The target is the RhuM protein from Bacteroidales, possibly a single domain of it.

Target sequence: MKRGIIIIENKTVSVTGNEVWMTATEIAGLFHAGVPAVNAAIKAVRKSDVLNDYEVCRYMRLENGLHADVYALEIIIPIAFRLNTYCTHVFRRWWKTEKYGRKL

Starting nanobody, numbered sequentially rather than by an antibody scheme: QVQLQESGGGLVQPGGSLRLSCAASGSPFRVLAMGWYRQVPGKERELVATIFSVGTTDFADSARGRFTISRGNAKNTVYLQMNNLKPEDTAVYYCWSILFRGRLVSTWGQGTQVTVSS

Computed backbone of the complex, before any changes:
């Protein structure tokens, strides 16, 4: 399964692929945060009973052959609003301004 | 294509309350967040409140404590409860959503006027 990812470079945010799934380590890299902080944020976001766990969290065999928990956009995006790093600030600003992004 | 339909705007006295509604129709799968922006003539739209699909909420400082945002039984419907309204809350309020269809896509409603005057 080819996973889509979120990329932040400088002040630019982009999303690749059709289906985003990222590990806690990948999310930590995205937001330049510690893995423990990311894991705590994931736990806080998942306390909501609004979504089925399988829709937003899976145990998946990665391209390197190892298995890991991966998380969908529904989990990743709110994490940016729970962590306070330079990269989460860039992401939140992008999120607030993307409303005027290119249509099409 | 997702469409947003707003309702609930109007004229209210200072100190009053209004409840805005927004429903998303079309393909609601992968709606990541919905929320509200407002625009005063001559100014940029500003974010008022956001509710994520997981239930987490976020508010602008100007709205915190006076406004609440909630989700209806259908996950693609949201409400903005505005209490203790002030003349500076006068604006066009736009429902906004963001969803994923191979990329992040923002969708806007048509706007609903809220006027707070004595």
């Amino acid at each position: 399964m080819k996973r889509g990812i979120i990329i932040i470079e400088n002040k630019t945010v982009s999303v690749t692929g059709n289906e985003v799934w990222m590990t806690a380590t990948e999310i930590a890299g995205l937001f330049h945060a510690g893995v423990p902080a990311v894991n705590a944020a994931i736990k806080a976001v998942r306390k909501s009973d609004v979504l089925n766990d399988y829709e937003v969290c899976r145990y998946m065999r990665l391209e390197n052959g190892l298995h890991a928990d991966v998380y969908a956009l529904e989990i990743i995006i709110p994490i940016a609003f729970r962590l306070n790093t330079y990269c989460t600030h860039v992401f939140r600003r992008w999120w607030k301004t993307e409303k005027y992004g290119r249509k099409l | 294509q997702v469409q947003l339909q707003e309702s609930g705007g109007g004229l209210v006295q200072p100190g009053g309350s209004l409840r805005l509604s927004c429903a998303a129709s079309g393909s609601p799968f992968r709606v990541l967040a919905m929320g509200w922006y407002r625009q005063v003539p001559g100014k940029e739209r500003e974010l008022v409140a956001t509710i994520f699909s997981v239930g987490t909420t976020d508010f602008a400082d100007s709205a915190r404590g006076r406004f609440t945002i909630s989700r209806g039984n259908a996950k693609n419907t949201v409400y903005l409860q505005m209490n203790n309204l002030k003349p500076e809350d006068t604006a066009v309020y736009y429902c906004w959503s963001i969803l994923f269809r191979g990329r992040l896509v923002s969708t806007w409603g048509q706007g609903t006027q809220v006027t707070v005057s004595s």

All structures here, and every gain, loss or lack of effect, are computed estimates rather than measurements.

The first mutant, A33V in CDR1, performs about the same in silico as the starting nanobody. Binder A33 rests against target W95, whereas the valine only grazes target I77. The pose shifts, separating binder L47 from target K96 and binder F52 from target W95. The contacts do not explain why these losses cost so little. The starting design remains the parent sequence, which is replaced only when a mutant outperforms it.

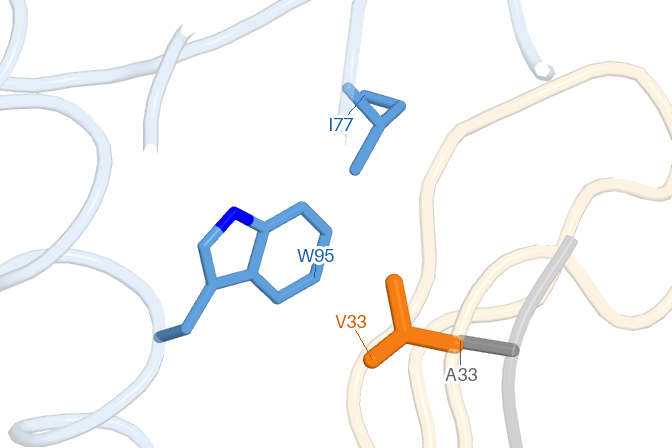
A33V near target I77 and W95, with the old side chain in gray, the new one in orange and target residues in blue. Dashes in these pictures mark polar contacts in a single prediction; some don't hold up in repeat predictions, and the text doesn't count them.

R103P+L104G, in CDR3, underperforms in silico. Binder R103 has no lasting contact with the target, but binder L104 lies against target W94, and the mutant cannot be placed reliably. Glycine removes a hydrophobic side chain and proline restricts the loop backbone, so either change could be responsible.

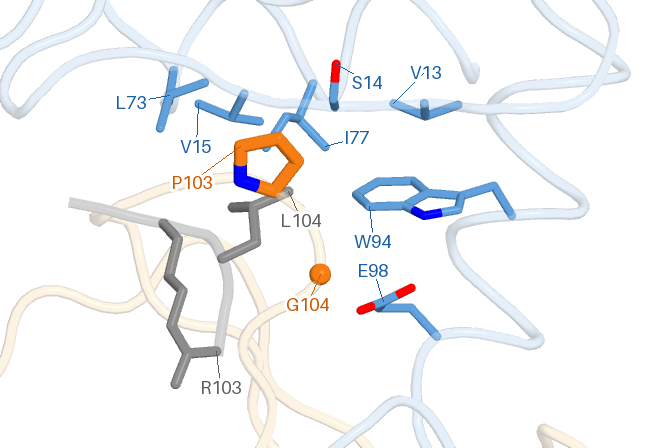
R103P+L104G overlaid on the parent pose, near target V15, L73 and W94.

With L32F+G55M, the nanobody is far less likely to bind, by the model. In the parent sequence, L32 of CDR1 sits against target L73 and E74, while G55 of CDR2 just brushes target S48 and V50. No dependable pose emerges for the mutant. Both changes add bulk, so crowding at either site is plausible.

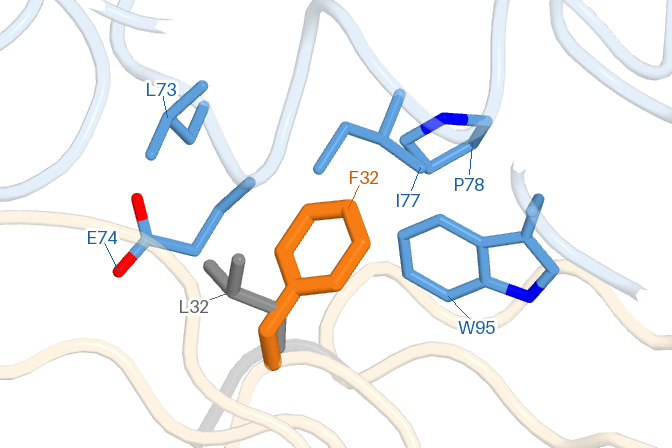
L32F overlaid on the parent pose, near target L73, E74 and I77.

A33F underperforms in silico by a wide margin. The small methyl group that meets target W95 becomes an aromatic ring, and the model finds no convincing complex. There is probably too little room beside the tryptophan for a side chain this large.

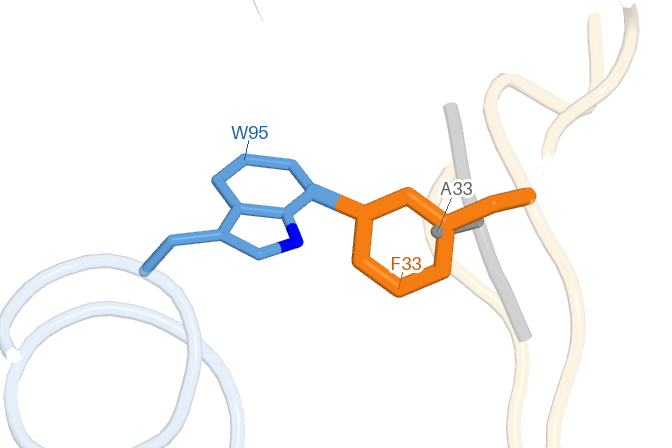
A33F beside target W95.

The CDR2 change F52Q makes the nanobody less likely to bind, by the model. Binder F52 covers a hydrophobic patch formed by the target's helical residues I77, P78, F81 and W95. With glutamine the pose becomes uncertain, presumably because a flexible polar amide is a poor substitute for a flat nonpolar ring on this surface.

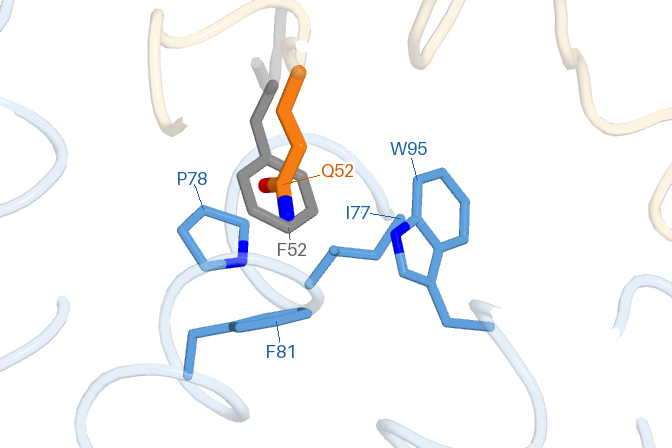
F52Q with target I77, P78, F81 and W95.

T56M, also in CDR2, outperforms the parent sequence in silico. Threonine only skims target R82, while methionine settles against target P78, F81 and R82. Its longer nonpolar side chain appears to extend coverage of the patch already occupied by binder F52. T56M is carried forward.

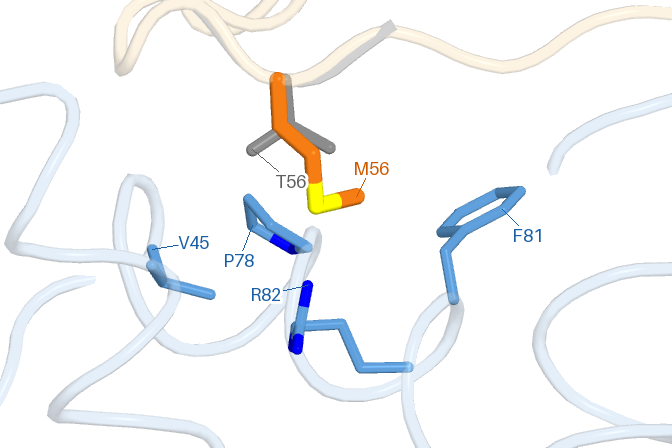
T56M with target V45, P78, F81 and R82.

Adding I98F in CDR3 gives a mutant that is more likely to bind, by the model. The isoleucine touches target W95, and the phenylalanine reaches target W94 as well. Binder L104 also gains a contact with target V15. A broad aromatic ring probably fits these neighboring tryptophans better than a branched aliphatic group does. The parent sequence now carries T56M+I98F.

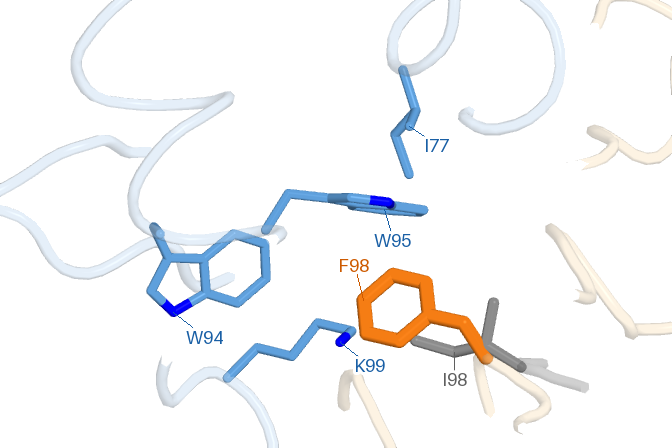
I98F with target I77, W94, W95 and K99.

V31I leaves the nanobody about as likely to bind, by the model. Neither residue at this CDR1 position makes a persistent target contact, which fits the neutral result. A hydrogen bond appears between binder S106 and the backbone of target Y100 without evident benefit, and the change is not kept.

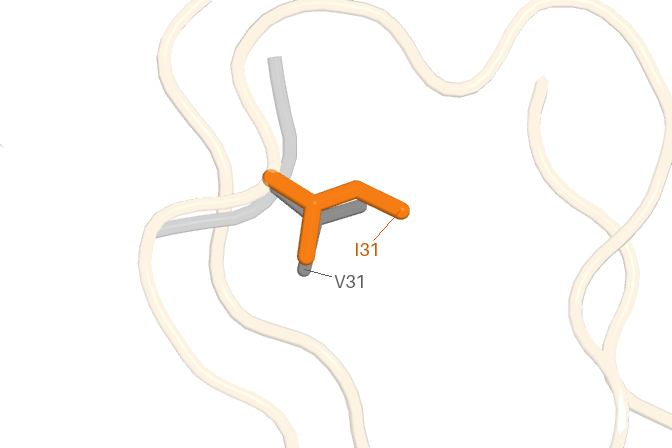
V31I, with no target residue near enough to be drawn.

M56D+S106D strongly underperforms in silico. Binder position 56 leaves target P78 and R82, and in a shifted pose the aspartate forms a hydrogen bond to target H89 and a salt bridge with target R92. Binder D106 keeps the serine's contact with target Y100, adds a hydrogen bond to it and touches target K99. The new polar contacts may fail to make up for the lost methionine packing, although this mutant does not separate the two changes.

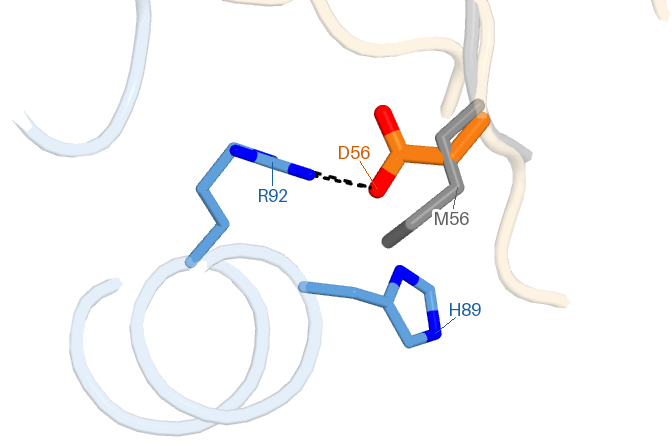
M56D with target H89 and R92, the parent binder overlaid on the new pose.

In silico, D58F is on a par with the parent sequence. Both side chains at this CDR2 position lie against target F81, and phenylalanine also reaches target K96. Meanwhile binder V54 loses its contact with target P78, so gain and loss may cancel. The binder keeps D58.

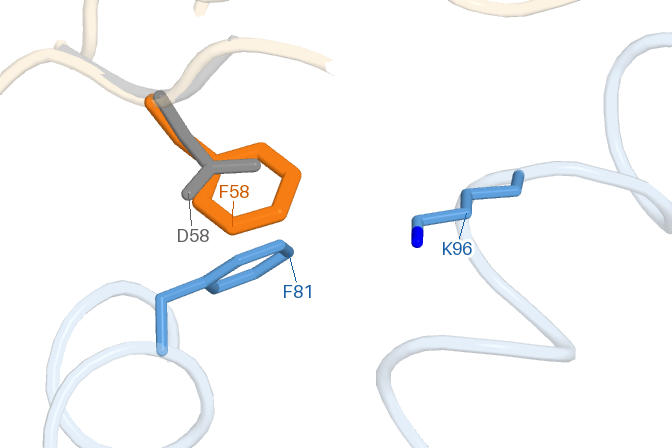
D58F with target F81 and K96.

The F52D+W96F mutant is much less likely to bind, by the model. It adopts a different pose, in which binder D52 still touches target F81 but trades I77, P78 and W95 for salt bridges with target R92 and K96. Binder position 96, in CDR3, moves from target W95 to target Y100. Neither change is isolated here, but the result agrees with F52Q in suggesting that the hydrophobic patch needs a nonpolar partner.

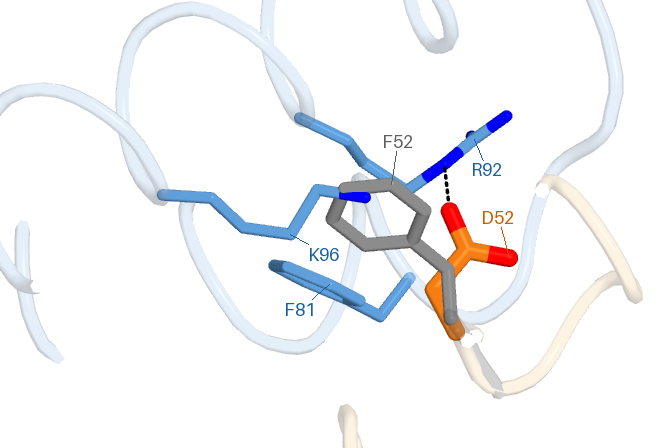
F52D with target F81, R92 and K96, the parent binder overlaid on the new pose.

L104G on its own underperforms heavily in silico. The binder's leucine contact with target V15 gives way to a backbone-to-backbone hydrogen bond with the target's own L104. As the pose shifts, binder F100 also leaves target V15, and binder V54 loses both target E74 and its backbone hydrogen bond to target S48. New contacts, including a salt bridge from binder D58 to target K96, do not compensate. The leucine probably helps seat CDR3 on the target.

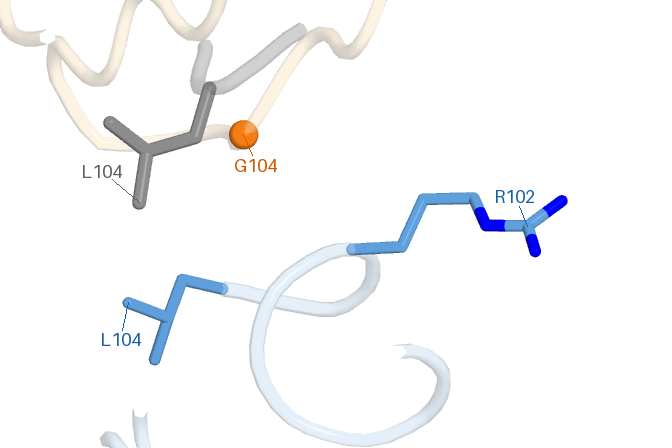
Binder L104G with target R102 and L104, the parent binder overlaid on the new pose.

A33V, now made in the T56M+I98F parent sequence, is far less likely to bind, by the model. Valine retains the contact with target W95, but binder F52 loses target I77 and W95, and binder L47 loses target K96. The same change is neutral in the starting design. One possible reason is that the bulkier binder F98, which also meets target W95, leaves less freedom to accommodate valine.

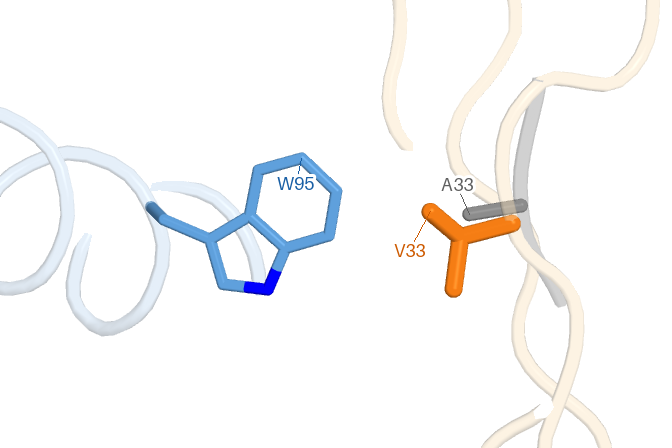
A33V beside target W95.

M34R+S106D outperforms the parent sequence in silico. Binder position 34, in CDR1, has no stable target contact before or after, and binder position 106 rests on target Y100 as either serine or aspartate. The contacts therefore do not explain the gain. Aspartate might suit the nearby positive charges of target K99 and R102, but neither change can be credited alone. Both are carried forward, and the result points to M56D as the likelier cause of the earlier loss with M56D+S106D.

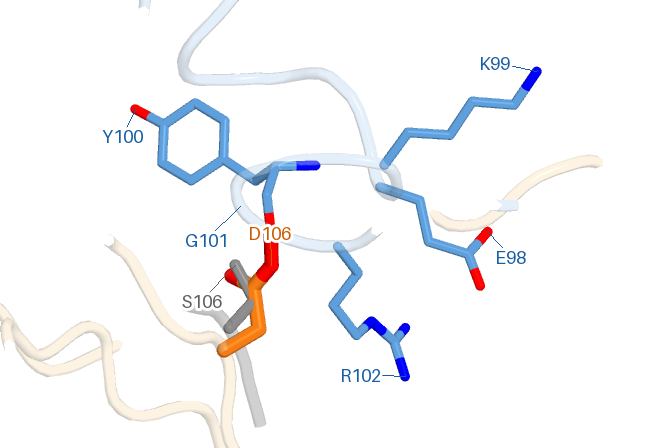
S106D with target E98, K99, Y100, G101 and R102.

R30V+F100Q leaves the nanobody much less likely to bind, by the model. In the parent sequence, R30 of CDR1 forms a salt bridge with target E74, and F100 of CDR3 nestles against target V15, N18 and L73. The mutant has no reliable placement. It removes a complementary charge and an aromatic ring together, and either loss could matter.

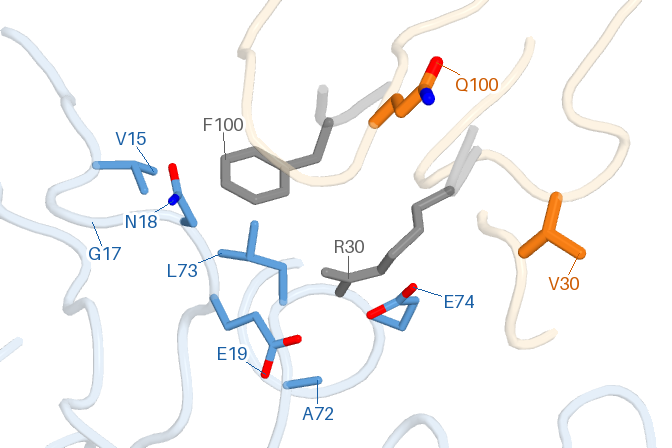
R30V+F100Q overlaid on the parent pose, near target V15, N18, L73 and E74.

With L104E, the binder underperforms sharply in silico. Its leucine lies against target V15 and W94, whereas the glutamate touches target Y100 instead. A carboxylate is costly to bury against nonpolar groups, and together with L104G this suggests that the position needs hydrophobic bulk.

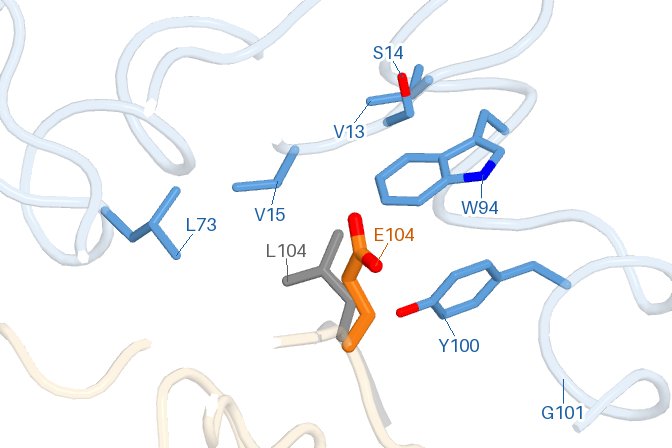
Binder L104E with target V15, L73, W94 and Y100.

S53L in CDR2 is far less likely to bind, by the model. Leucine keeps the serine's contact with target L51 and adds one with target E74, while binder D106 gains a salt bridge with target R102. These added contacts do not account for the drop. The leucine may crowd target E74, the partner of binder R30, but that is conjecture.

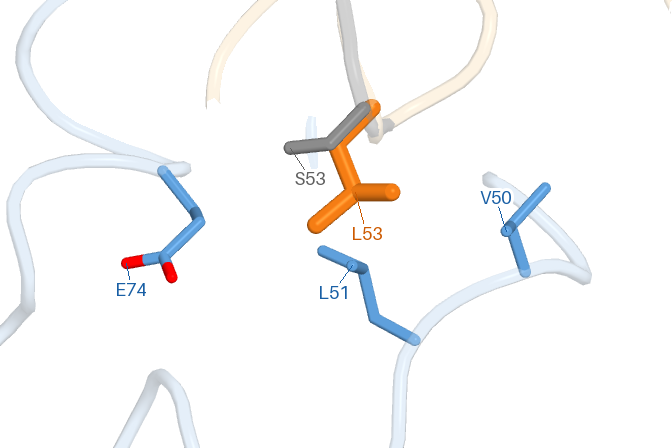
S53L with target V50, L51 and E74.

R30V alone greatly underperforms in silico. Valine cannot form the arginine's salt bridge with target E74, and the model no longer settles on a pose. This happens with binder F100 intact, which suggests that the charge pair is an important anchor. The separate effect of F100Q remains unknown.

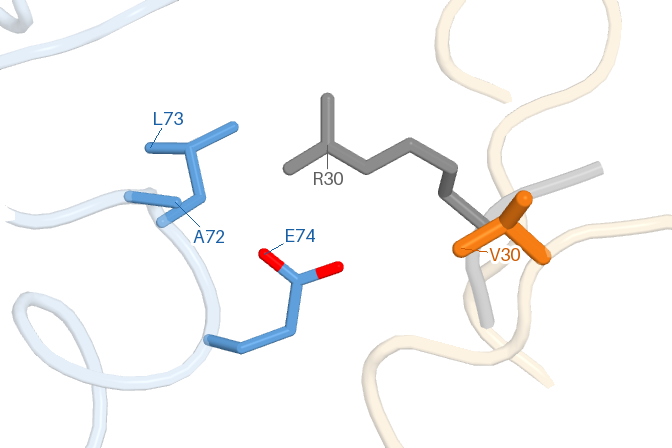
R30V overlaid on the parent pose, near target A72, L73 and E74.

The best design overall carries M34R+T56M+I98F+S106D. It far outperforms the starting nanobody in silico, and its interface is predicted with confidence.

Final sequence: QVQLQESGGGLVQPGGSLRLSCAASGSPFRVLARGWYRQVPGKERELVATIFSVGMTDFADSARGRFTISRGNAKNTVYLQMNNLKPEDTAVYYCWSFLFRGRLVDTWGQGTQVTVSS

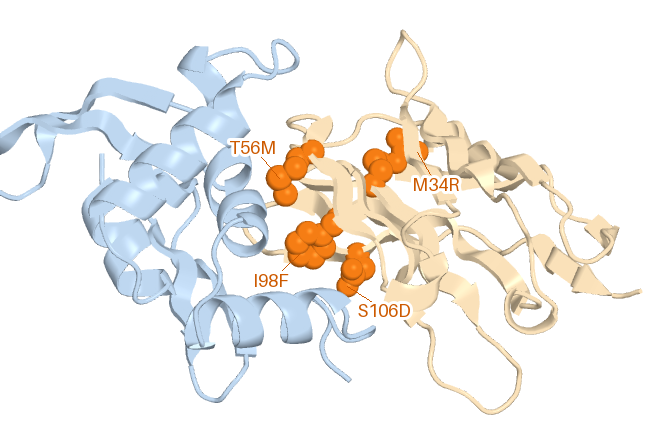
The whole final complex, with the target in pale blue, the binder in pale orange and the side chains of M34R+T56M+I98F+S106D as orange spheres.

Against this target, the predictions favor a binder that covers the hydrophobic helical surface with aromatic and other nonpolar side chains. In CDR2, that means an aromatic F52 over target I77, P78, F81 and W95, and a long nonpolar M56 along target P78, F81 and R82. In CDR3, it means an aromatic F98 on target W94 and W95 and a hydrophobic L104 against target V15 and W94. Binder W96 on target W95 and binder F100 on target V15, N18 and L73 also look worth keeping, though each is changed only as part of a pair. Alongside this packing, the model favors a positive R30 on the binder opposite target E74. Binder R34 and D106 are supported only as a combination, while binder positions 31 and 58 tolerate the changes tried.

The predictions also favor keeping binder A33 and S53 small. They argue against removing the arginine at binder position 30, placing polar or acidic residues at 52, using glycine or glutamate at 104, and probably putting an acid at 56. New salt bridges and hydrogen bonds do not rescue the modelled designs that give up hydrophobic packing.